# Substitutions in a minibinder against an EthD family reductase

The starting design is a helical minibinder of 85 residues that rests its third and fourth helices and its C-terminal tail against an EthD family reductase from Bacteroidota. All structures and binding effects described here are computed, and none has been measured.

Target sequence: MKNSDTSPQFCWTVLYPNHEGATFDFDHYTQTLVPEYVALLGENCVKYEVRKGLATPGALAPAFVCIASFWLTSGEEFRASMADERMKVVMEKIFAFTNIQSIRQFDQVLSGH

Starting design: GVEELRRELSEYPGARDTPVDALPPEDVAAIREALRALRDARRAGSPDTERAEQRLVATSHRAWMRLAEQDPDAKEAFLEVHGSV

Predicted complex (target, then binder):
């Protein structure tokens, strides 16, 4: 019987802080790197978003240049994917899109839909 | 010394793994300056403390990236600690 619950149980979020001298290549990230990353995560990644931080009228620049979220059904499979040698090849491309040290968080999804 | 710098950086998660022993002198100097500014801001209770920590992290990160561009062992270590999408 196929698992019919498509609701994610976990979220992996990567945040790129905005600071002086920060650079981020959105086209490369969204068109090349993230698709390769998601392909290696496979069916474990049921949804993802890449969000660009925006300034609002009267506000300072956004705290984060970019926030990417990847919703997952299994933490164990995520850990296995991150250990895959093919994923290491994808990670080498971080030199191509940003000089920002990301902040990362693994969450359990408690509610939403 | 460099050993003292490594010990001081261990307090700051974003900077603590930086291979300061292998960095060129100008990058080490920039990290020391950023660390001094952070410690001064903390001692004074300055509202700039968070920004000073971000500068330390950014300075350390960029120095490691420059080293990694030319040193395969440094690149492997960098990706082990900071490789993420």
């Amino acid at each position: 019987m196929k698992n019919s619950d498509t609701s994610p149980q976990f979220c992996w979020t990567v945040l790129y802080p905005n600071h002086e001298g920060a650079t981020f290549d959105f086209d490369h990230y969204t068109q090349t790197l993230v698709p390769e990353y998601v392909a290696l995560l496979g069916e474990n990644c049921v949804k993802y978003e890449v969000r660009k931080g925006l300034a609002t009228p009267g506000a300072l620049a956004p705290a984060f240049v970019c926030i990417a979220s990847f919703w997952l059904t299994s933490g164990e499979e995520f850990r296995a994917s991150m250990a895959d040698e093919r994923m290491k090849v994808v990670m080498e491309k971080i030199f191509a899109f940003t000089n920002i040290q990301s902040i990362r968080q693994f969450d359990q999804v408690l509610s939403g839909h | 010394g460099v050993e003292e710098l490594r010990r001081e950086l261990s307090e700051y998660p974003g900077a603590r793994d930086t291979p300061v022993d292998a960095l060129p002198p100008e990058d080490v100097a920039a990290i020391r300056e950023a660390l001094r500014a952070l410690r001064d801001a903390r001692r004074a209770g300055s509202p700039d403390t968070e920004r000073a920590e971000q500068r330390l992290v950014a300075t350390s990160h960029r120095a490691w990236m420059r080293l990694a561009e030319q040193d395969p062992d440094a690149k492997e270590a960098f990706l082990e600690v900071h490789g993420s999408v």

Binder residues G14, V57, H61 and H82 gather around the target's Q101, while M65, A68, K75, F78 and L79 surround the target's F95. The binder's terminal V85 lies against target Y29, L33, Y37 and M91, its backbone hydrogen-bonded to Y16 and Y29. Each variant is compared with the working design, the best one so far.

## H61F + R62D

The helix 3 pair H61F + R62D is computed to be strongly unfavorable. Binder H61 originally hydrogen-bonds to target Q101, and R62 to target H19 and the E20 backbone. Phenylalanine cannot form such bonds, and aspartate may repel E20, although the variant has no reliable pose to confirm either explanation.

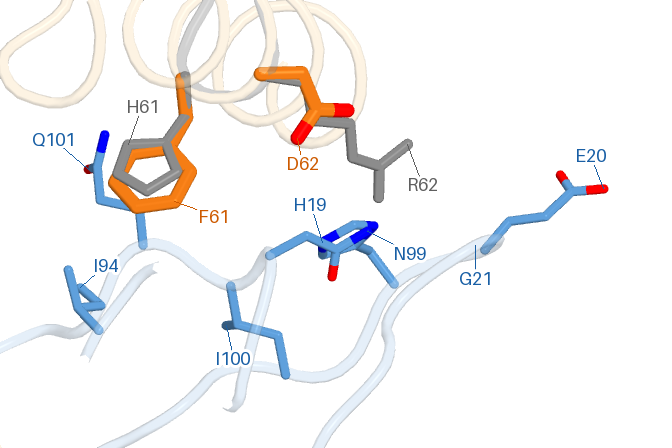
H61F + R62D near target H19, E20 and Q101, with old side chains gray, new ones orange and target residues blue. The close-ups each come from a single predicted structure, whose polar contacts are dashed; a bond that most other predictions lack is treated as absent in the text.

## R62Q + V85I

R62Q + V85I comes out ahead in the prediction and becomes the working design. Glutamine gives up the arginine's hydrogen bonds and rests against target N99. In the tail, isoleucine keeps the backbone bonds and trades packing against target Y29 for I94 and F97. Its extra carbon may fill this hydrophobic site better, but either substitution could supply the gain.

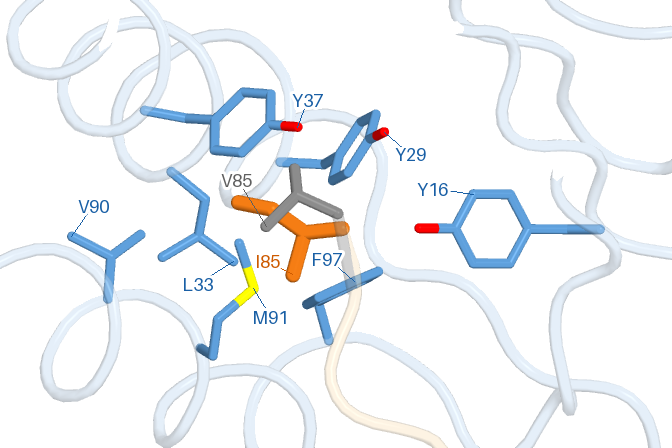
V85I among target Y29, L33, Y37, M91 and F97.

## H61F + M65Q

With H61F + M65Q, the design is much less likely to bind, by the model. The phenylalanine touches target N99, I100 and Q101 but lacks histidine's hydrogen bond. The glutamine stays on target F95 and bonds to the T98 backbone, while binder I85 loses target F97. The new contacts apparently fail to replace the old.

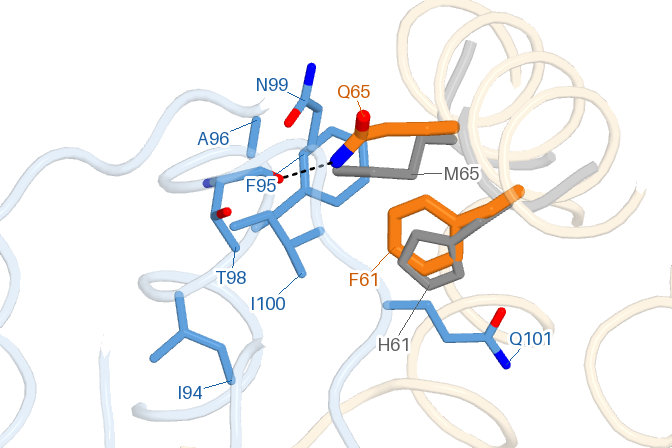
H61F + M65Q beside target F95, T98, N99 and Q101.

## Q62E + Q70E

Q62E + Q70E, in helix 3, is expected to give a weaker binder. Binder E62 gains a hydrogen bond to target N99, and position 70 has no lasting contact either way. Losses elsewhere may matter more: binder I85 no longer bonds to target Y16, and K75 stops packing against target E92.

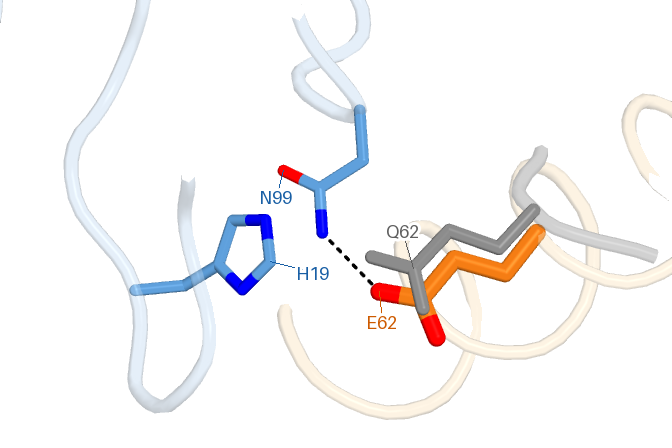
Q62E with target H19 and N99.

## K75E + S84T

The prediction puts K75E + S84T far behind. In helix 4, binder K75 forms a salt bridge with target E92, so reversing its charge plausibly introduces repulsion. Threonine adds a branch where the tail meets target R104. The variant cannot be placed with confidence, leaving both effects uncertain.

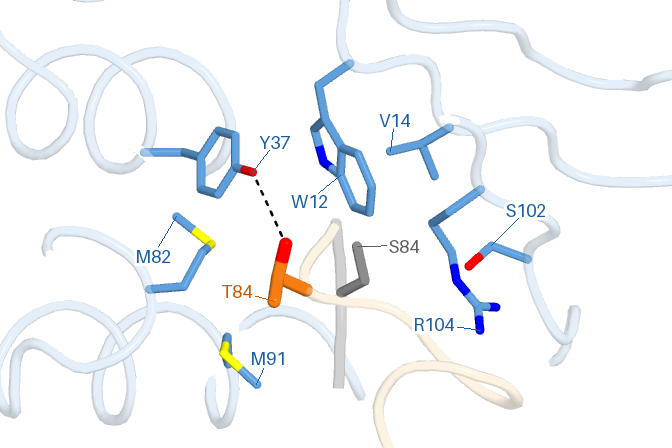
S84T near target W12, V14 and R104.

## F78Y + I85M

F78Y + I85M scores far below the working design in the prediction. Tyrosine adds a hydroxyl to a helix 4 ring that lies against target F95, and methionine puts a longer, flexible chain at the site of target L33 and Y37. Either might disturb a close fit, but no dependable complex emerges.

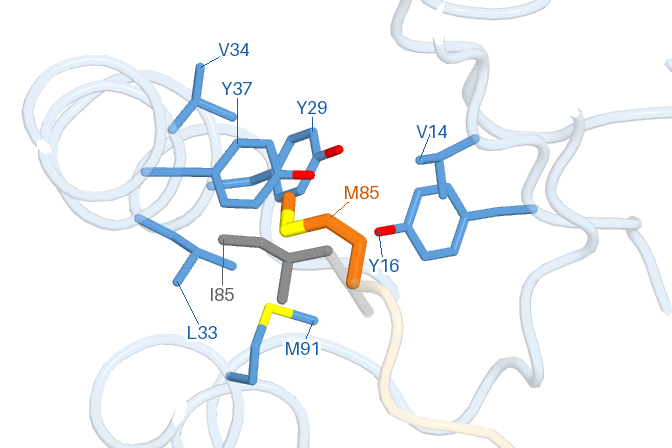
I85M among target Y16, Y29, L33 and Y37.

## F78M + H82M

F78M + H82M is computed to be highly unfavorable. These helix 4 positions normally present rings to target F95 and Q101, respectively. Flexible methionines may be poor replacements for such flat surfaces, though their placement is unresolved.

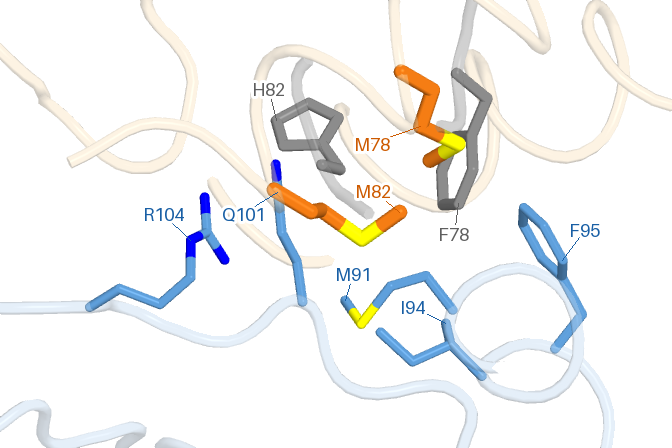
F78M + H82M near target I94, F95 and Q101.

## E69H + G83K

A much weaker binder is expected from E69H + G83K. Histidine at the end of helix 3 turns a glancing contact with target F95 into packing. The lysine, like the glycine, only brushes target M91, and it also grazes target M82. These contacts do not explain the loss, but the tail may need glycine's backbone freedom.

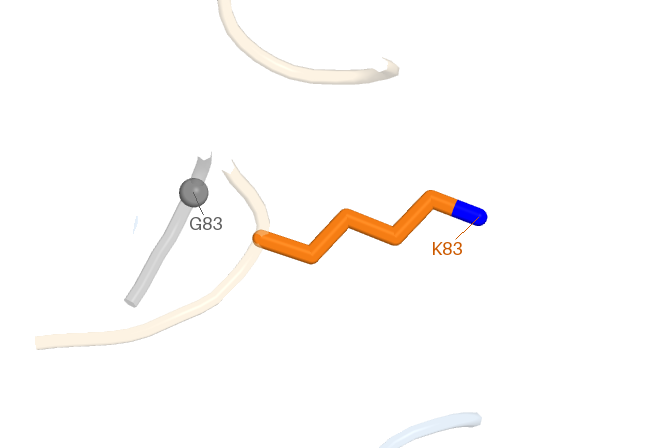
G83K, with no target residue near enough to be drawn.

## V57N + A58L

V57N + A58L falls far behind in the prediction. On helix 3, asparagine retains little of valine's contact with target Q101. Leucine still meets target H19, but binder Q62 loses target N99. Reduced nonpolar packing or added bulk may unsettle the helix.

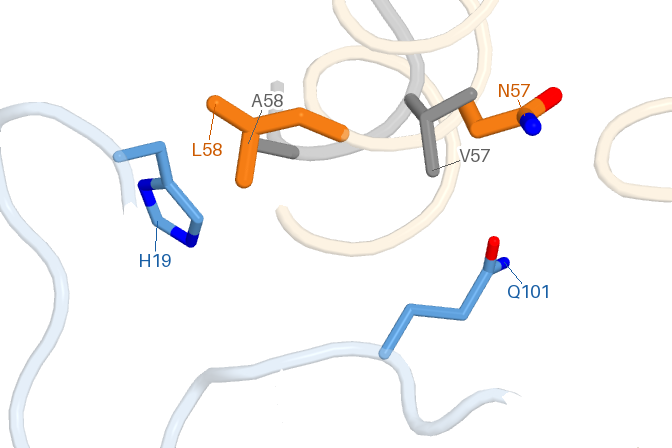
V57N + A58L with target H19 and Q101.

## Q54Y + E76Y

By the model, Q54Y + E76Y makes binding far less likely. Binder Q54 only grazes target N18, and binder E76 has no persistent partner. With no trustworthy pose for the variant, the contacts cannot account for the cost of these peripheral tyrosines.

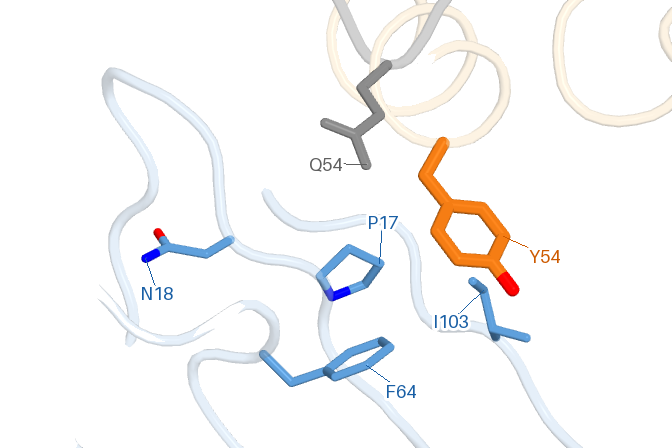
Q54Y near target P17, N18 and I103.

## G14R + E69A

G14R + E69A is computed to be favorable, and both substitutions join the working design. The loop glycine offers target Q101 only a backbone hydrogen bond. Arginine keeps it, adds bonds to the side chain and backbone of Q101, and lies against Q101 and I103. Alanine removes a marginal contact with target F95. The arginine's reach is the likelier cause, although it is not tested alone.

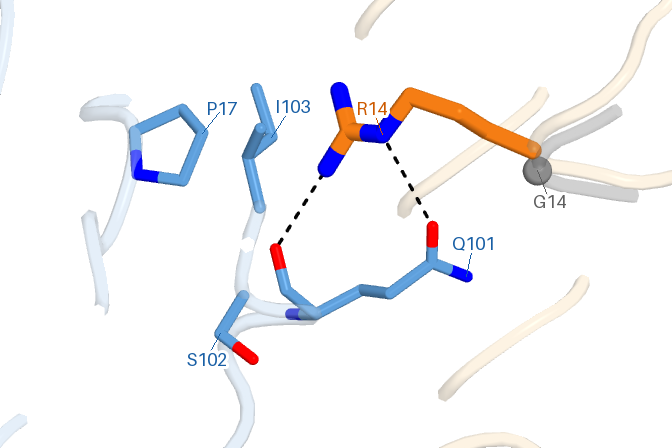
G14R beside target P17, Q101, S102 and I103.

## V57I + H82N

V57I + H82N comes out about level in the prediction and is not retained. Isoleucine preserves the packing against target Q101, asparagine only skims that residue, and binder H61 loses its bond to it. That bond may therefore be dispensable, at least with binder R14 present.

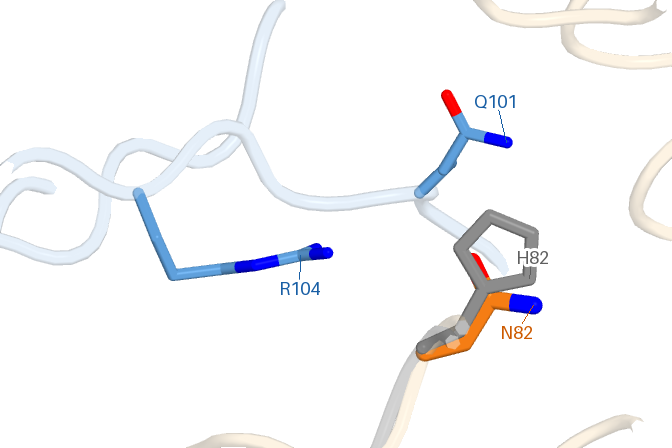
H82N with target Q101 and R104.

## R14Y + I85A

R14Y + I85A is expected to bind much more weakly. Tyrosine keeps the backbone bond and packing at target Q101 but loses arginine's additional bonds and its contact with I103. Alanine preserves the tail's backbone bonds yet no longer reaches target L33 or F97. Backbone anchoring alone appears insufficient.

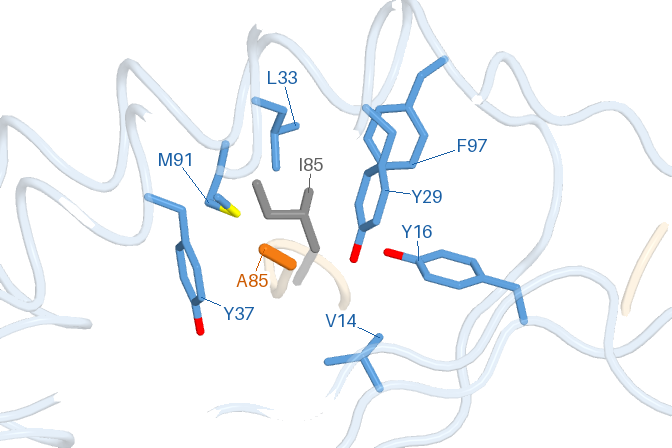
I85A among target Y29, L33, Y37 and F97.

## L79K + I85V

In the model, L79K + I85V scores far below the working design. The helix 4 lysine adds a salt bridge to target E92, but binder K75 loses its packing there. Valine forfeits the bonds to target Y16 and Y29 and the contacts with L33 and F97. The new charge pair seemingly cannot offset these losses.

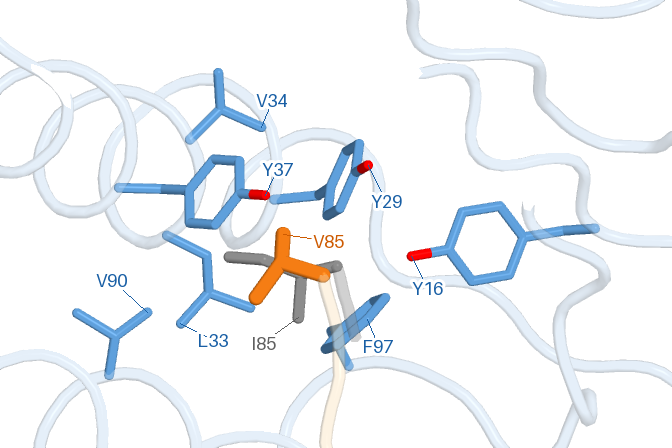
I85V near target Y16, Y29, L33 and Y37.

## V57I + A68E

For V57I + A68E, the computed effect is strongly unfavorable. Binder A68 sits against target F95, where a larger, charged side chain probably fits poorly. No convincing pose is found, but the presence of V57I in an earlier neutral pair points toward the glutamate.

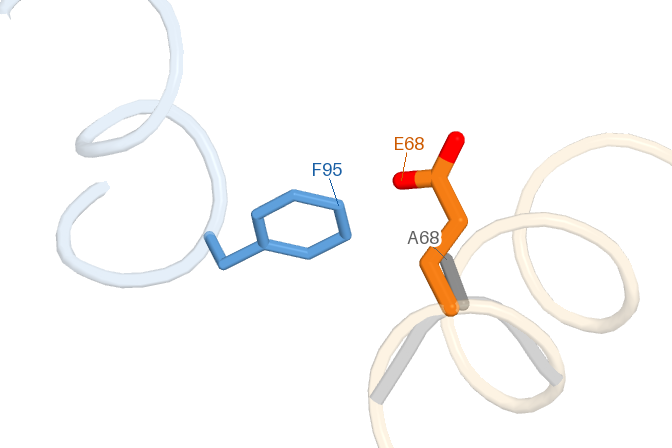
A68E beside target F95, with the variant laid onto the earlier design's pose.

## M65K + I85P

M65K + I85P trails by a wide margin in the prediction. Like glutamine before it, lysine keeps target F95 and bonds to the T98 backbone but loses methionine's contact with N99. Proline, which constrains the backbone, loses the bond to target Y16 and the packing against F97. Binder S84 also leaves target R104, suggesting a shifted tail.

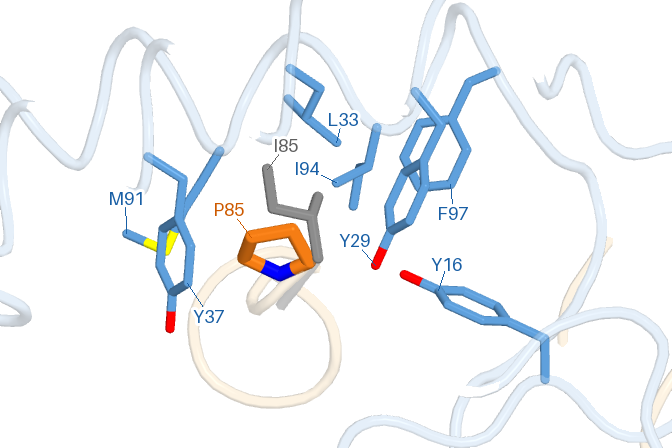
I85P among target Y16, Y29, L33 and F97.

## R14G + I85V

Restoring starting residues through R14G + I85V is expected to weaken binding. Glycine retains only the backbone bond to target Q101. The valine backbone bonds to target W12 instead of Y16 and Y29, and its packing shifts from L33 and F97 to M91 and I94. This supports the earlier gains without separating their contributions.

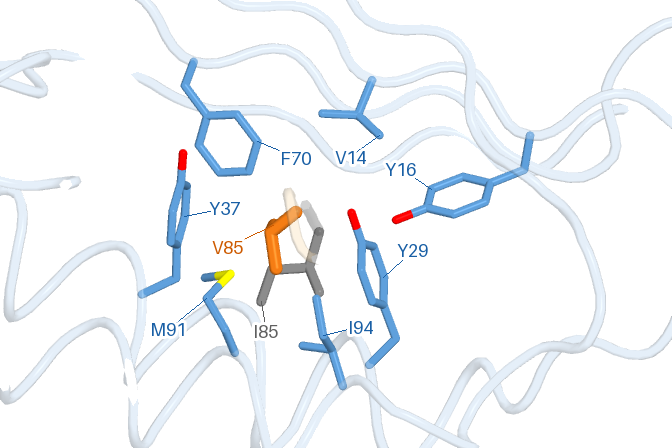
I85V near target Y16, Y37, M91 and I94.

## K75Y + V81A

K75Y + V81A is far less likely to bind, by the model. Tyrosine cannot reproduce lysine's salt bridge to target E92. Binder V81 bonds to target R104 through its backbone, which alanine could also do, so the lost charge is the likelier cause. The variant's pose remains uncertain.

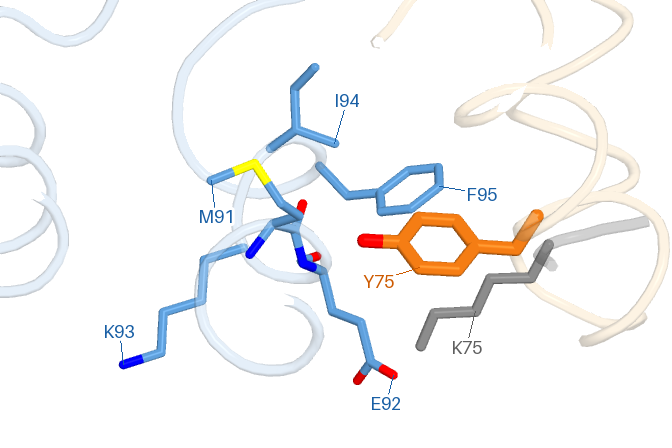
K75Y near target E92 and F95, with the variant overlaid on the earlier design's pose.

## M65Y + I85R

M65Y + I85R is computed to be markedly unfavorable. Tyrosine brings a rigid ring to the position facing target F95 and N99, and arginine brings charge to the hydrophobic site around target L33 and Y37. Both are plausible mismatches, though the model settles on no reliable arrangement.

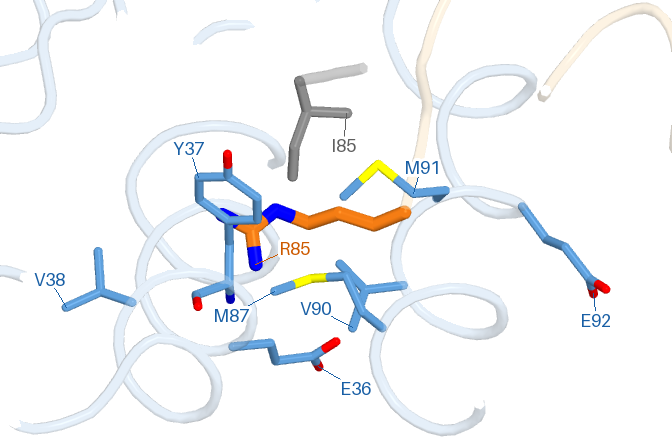
I85R near target Y37, V90 and M91, with the variant superimposed on the earlier design's pose.

## The final design: G14R + R62Q + E69A + V85I

The best design overall carries G14R + R62Q + E69A + V85I and is predicted to be a much stronger binder than the starting design, with a confidently modelled interface.

Final sequence: GVEELRRELSEYPRARDTPVDALPPEDVAAIREALRALRDARRAGSPDTERAEQRLVATSHQAWMRLAAQDPDAKEAFLEVHGSI

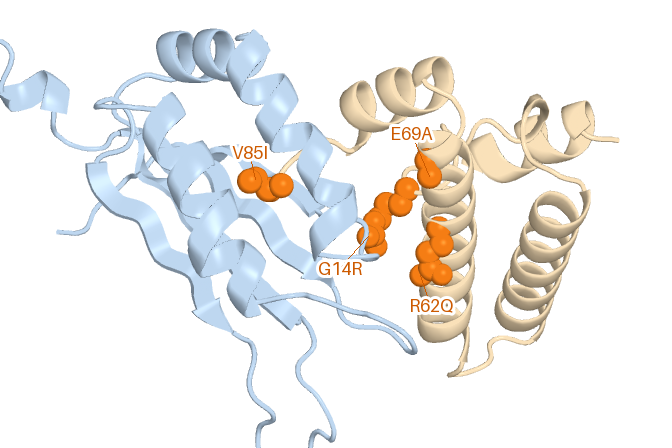
The final complex, with the target pale blue, the binder pale orange and side chains that differ from the start as orange spheres.

The predictions favor a binder that holds three regions of this target, although paired substitutions make each positional preference an inference. At target L33, Y37 and F97, they favor a terminal isoleucine at position 85, its backbone bonded to target Y16 and Y29, preceded by the small binder residues G83 and S84. Around target Q101, they favor a long hydrogen-bond donor, arginine, at position 14, supported by a branched nonpolar residue at 57 and histidine at 61, with neutral glutamine at 62 beside target N99. Around target F95, they favor the nonpolar binder residues M65, A68 and F78, with a positive K75 paired to target E92.

Designs fare worse in the model when they carry acidic residues at 62, 68 or 75, replace M65 or F78, or put a smaller, longer, cyclic or charged side chain at 85. An added hydrogen bond or salt bridge is not enough to improve the prediction when these established contacts are lost.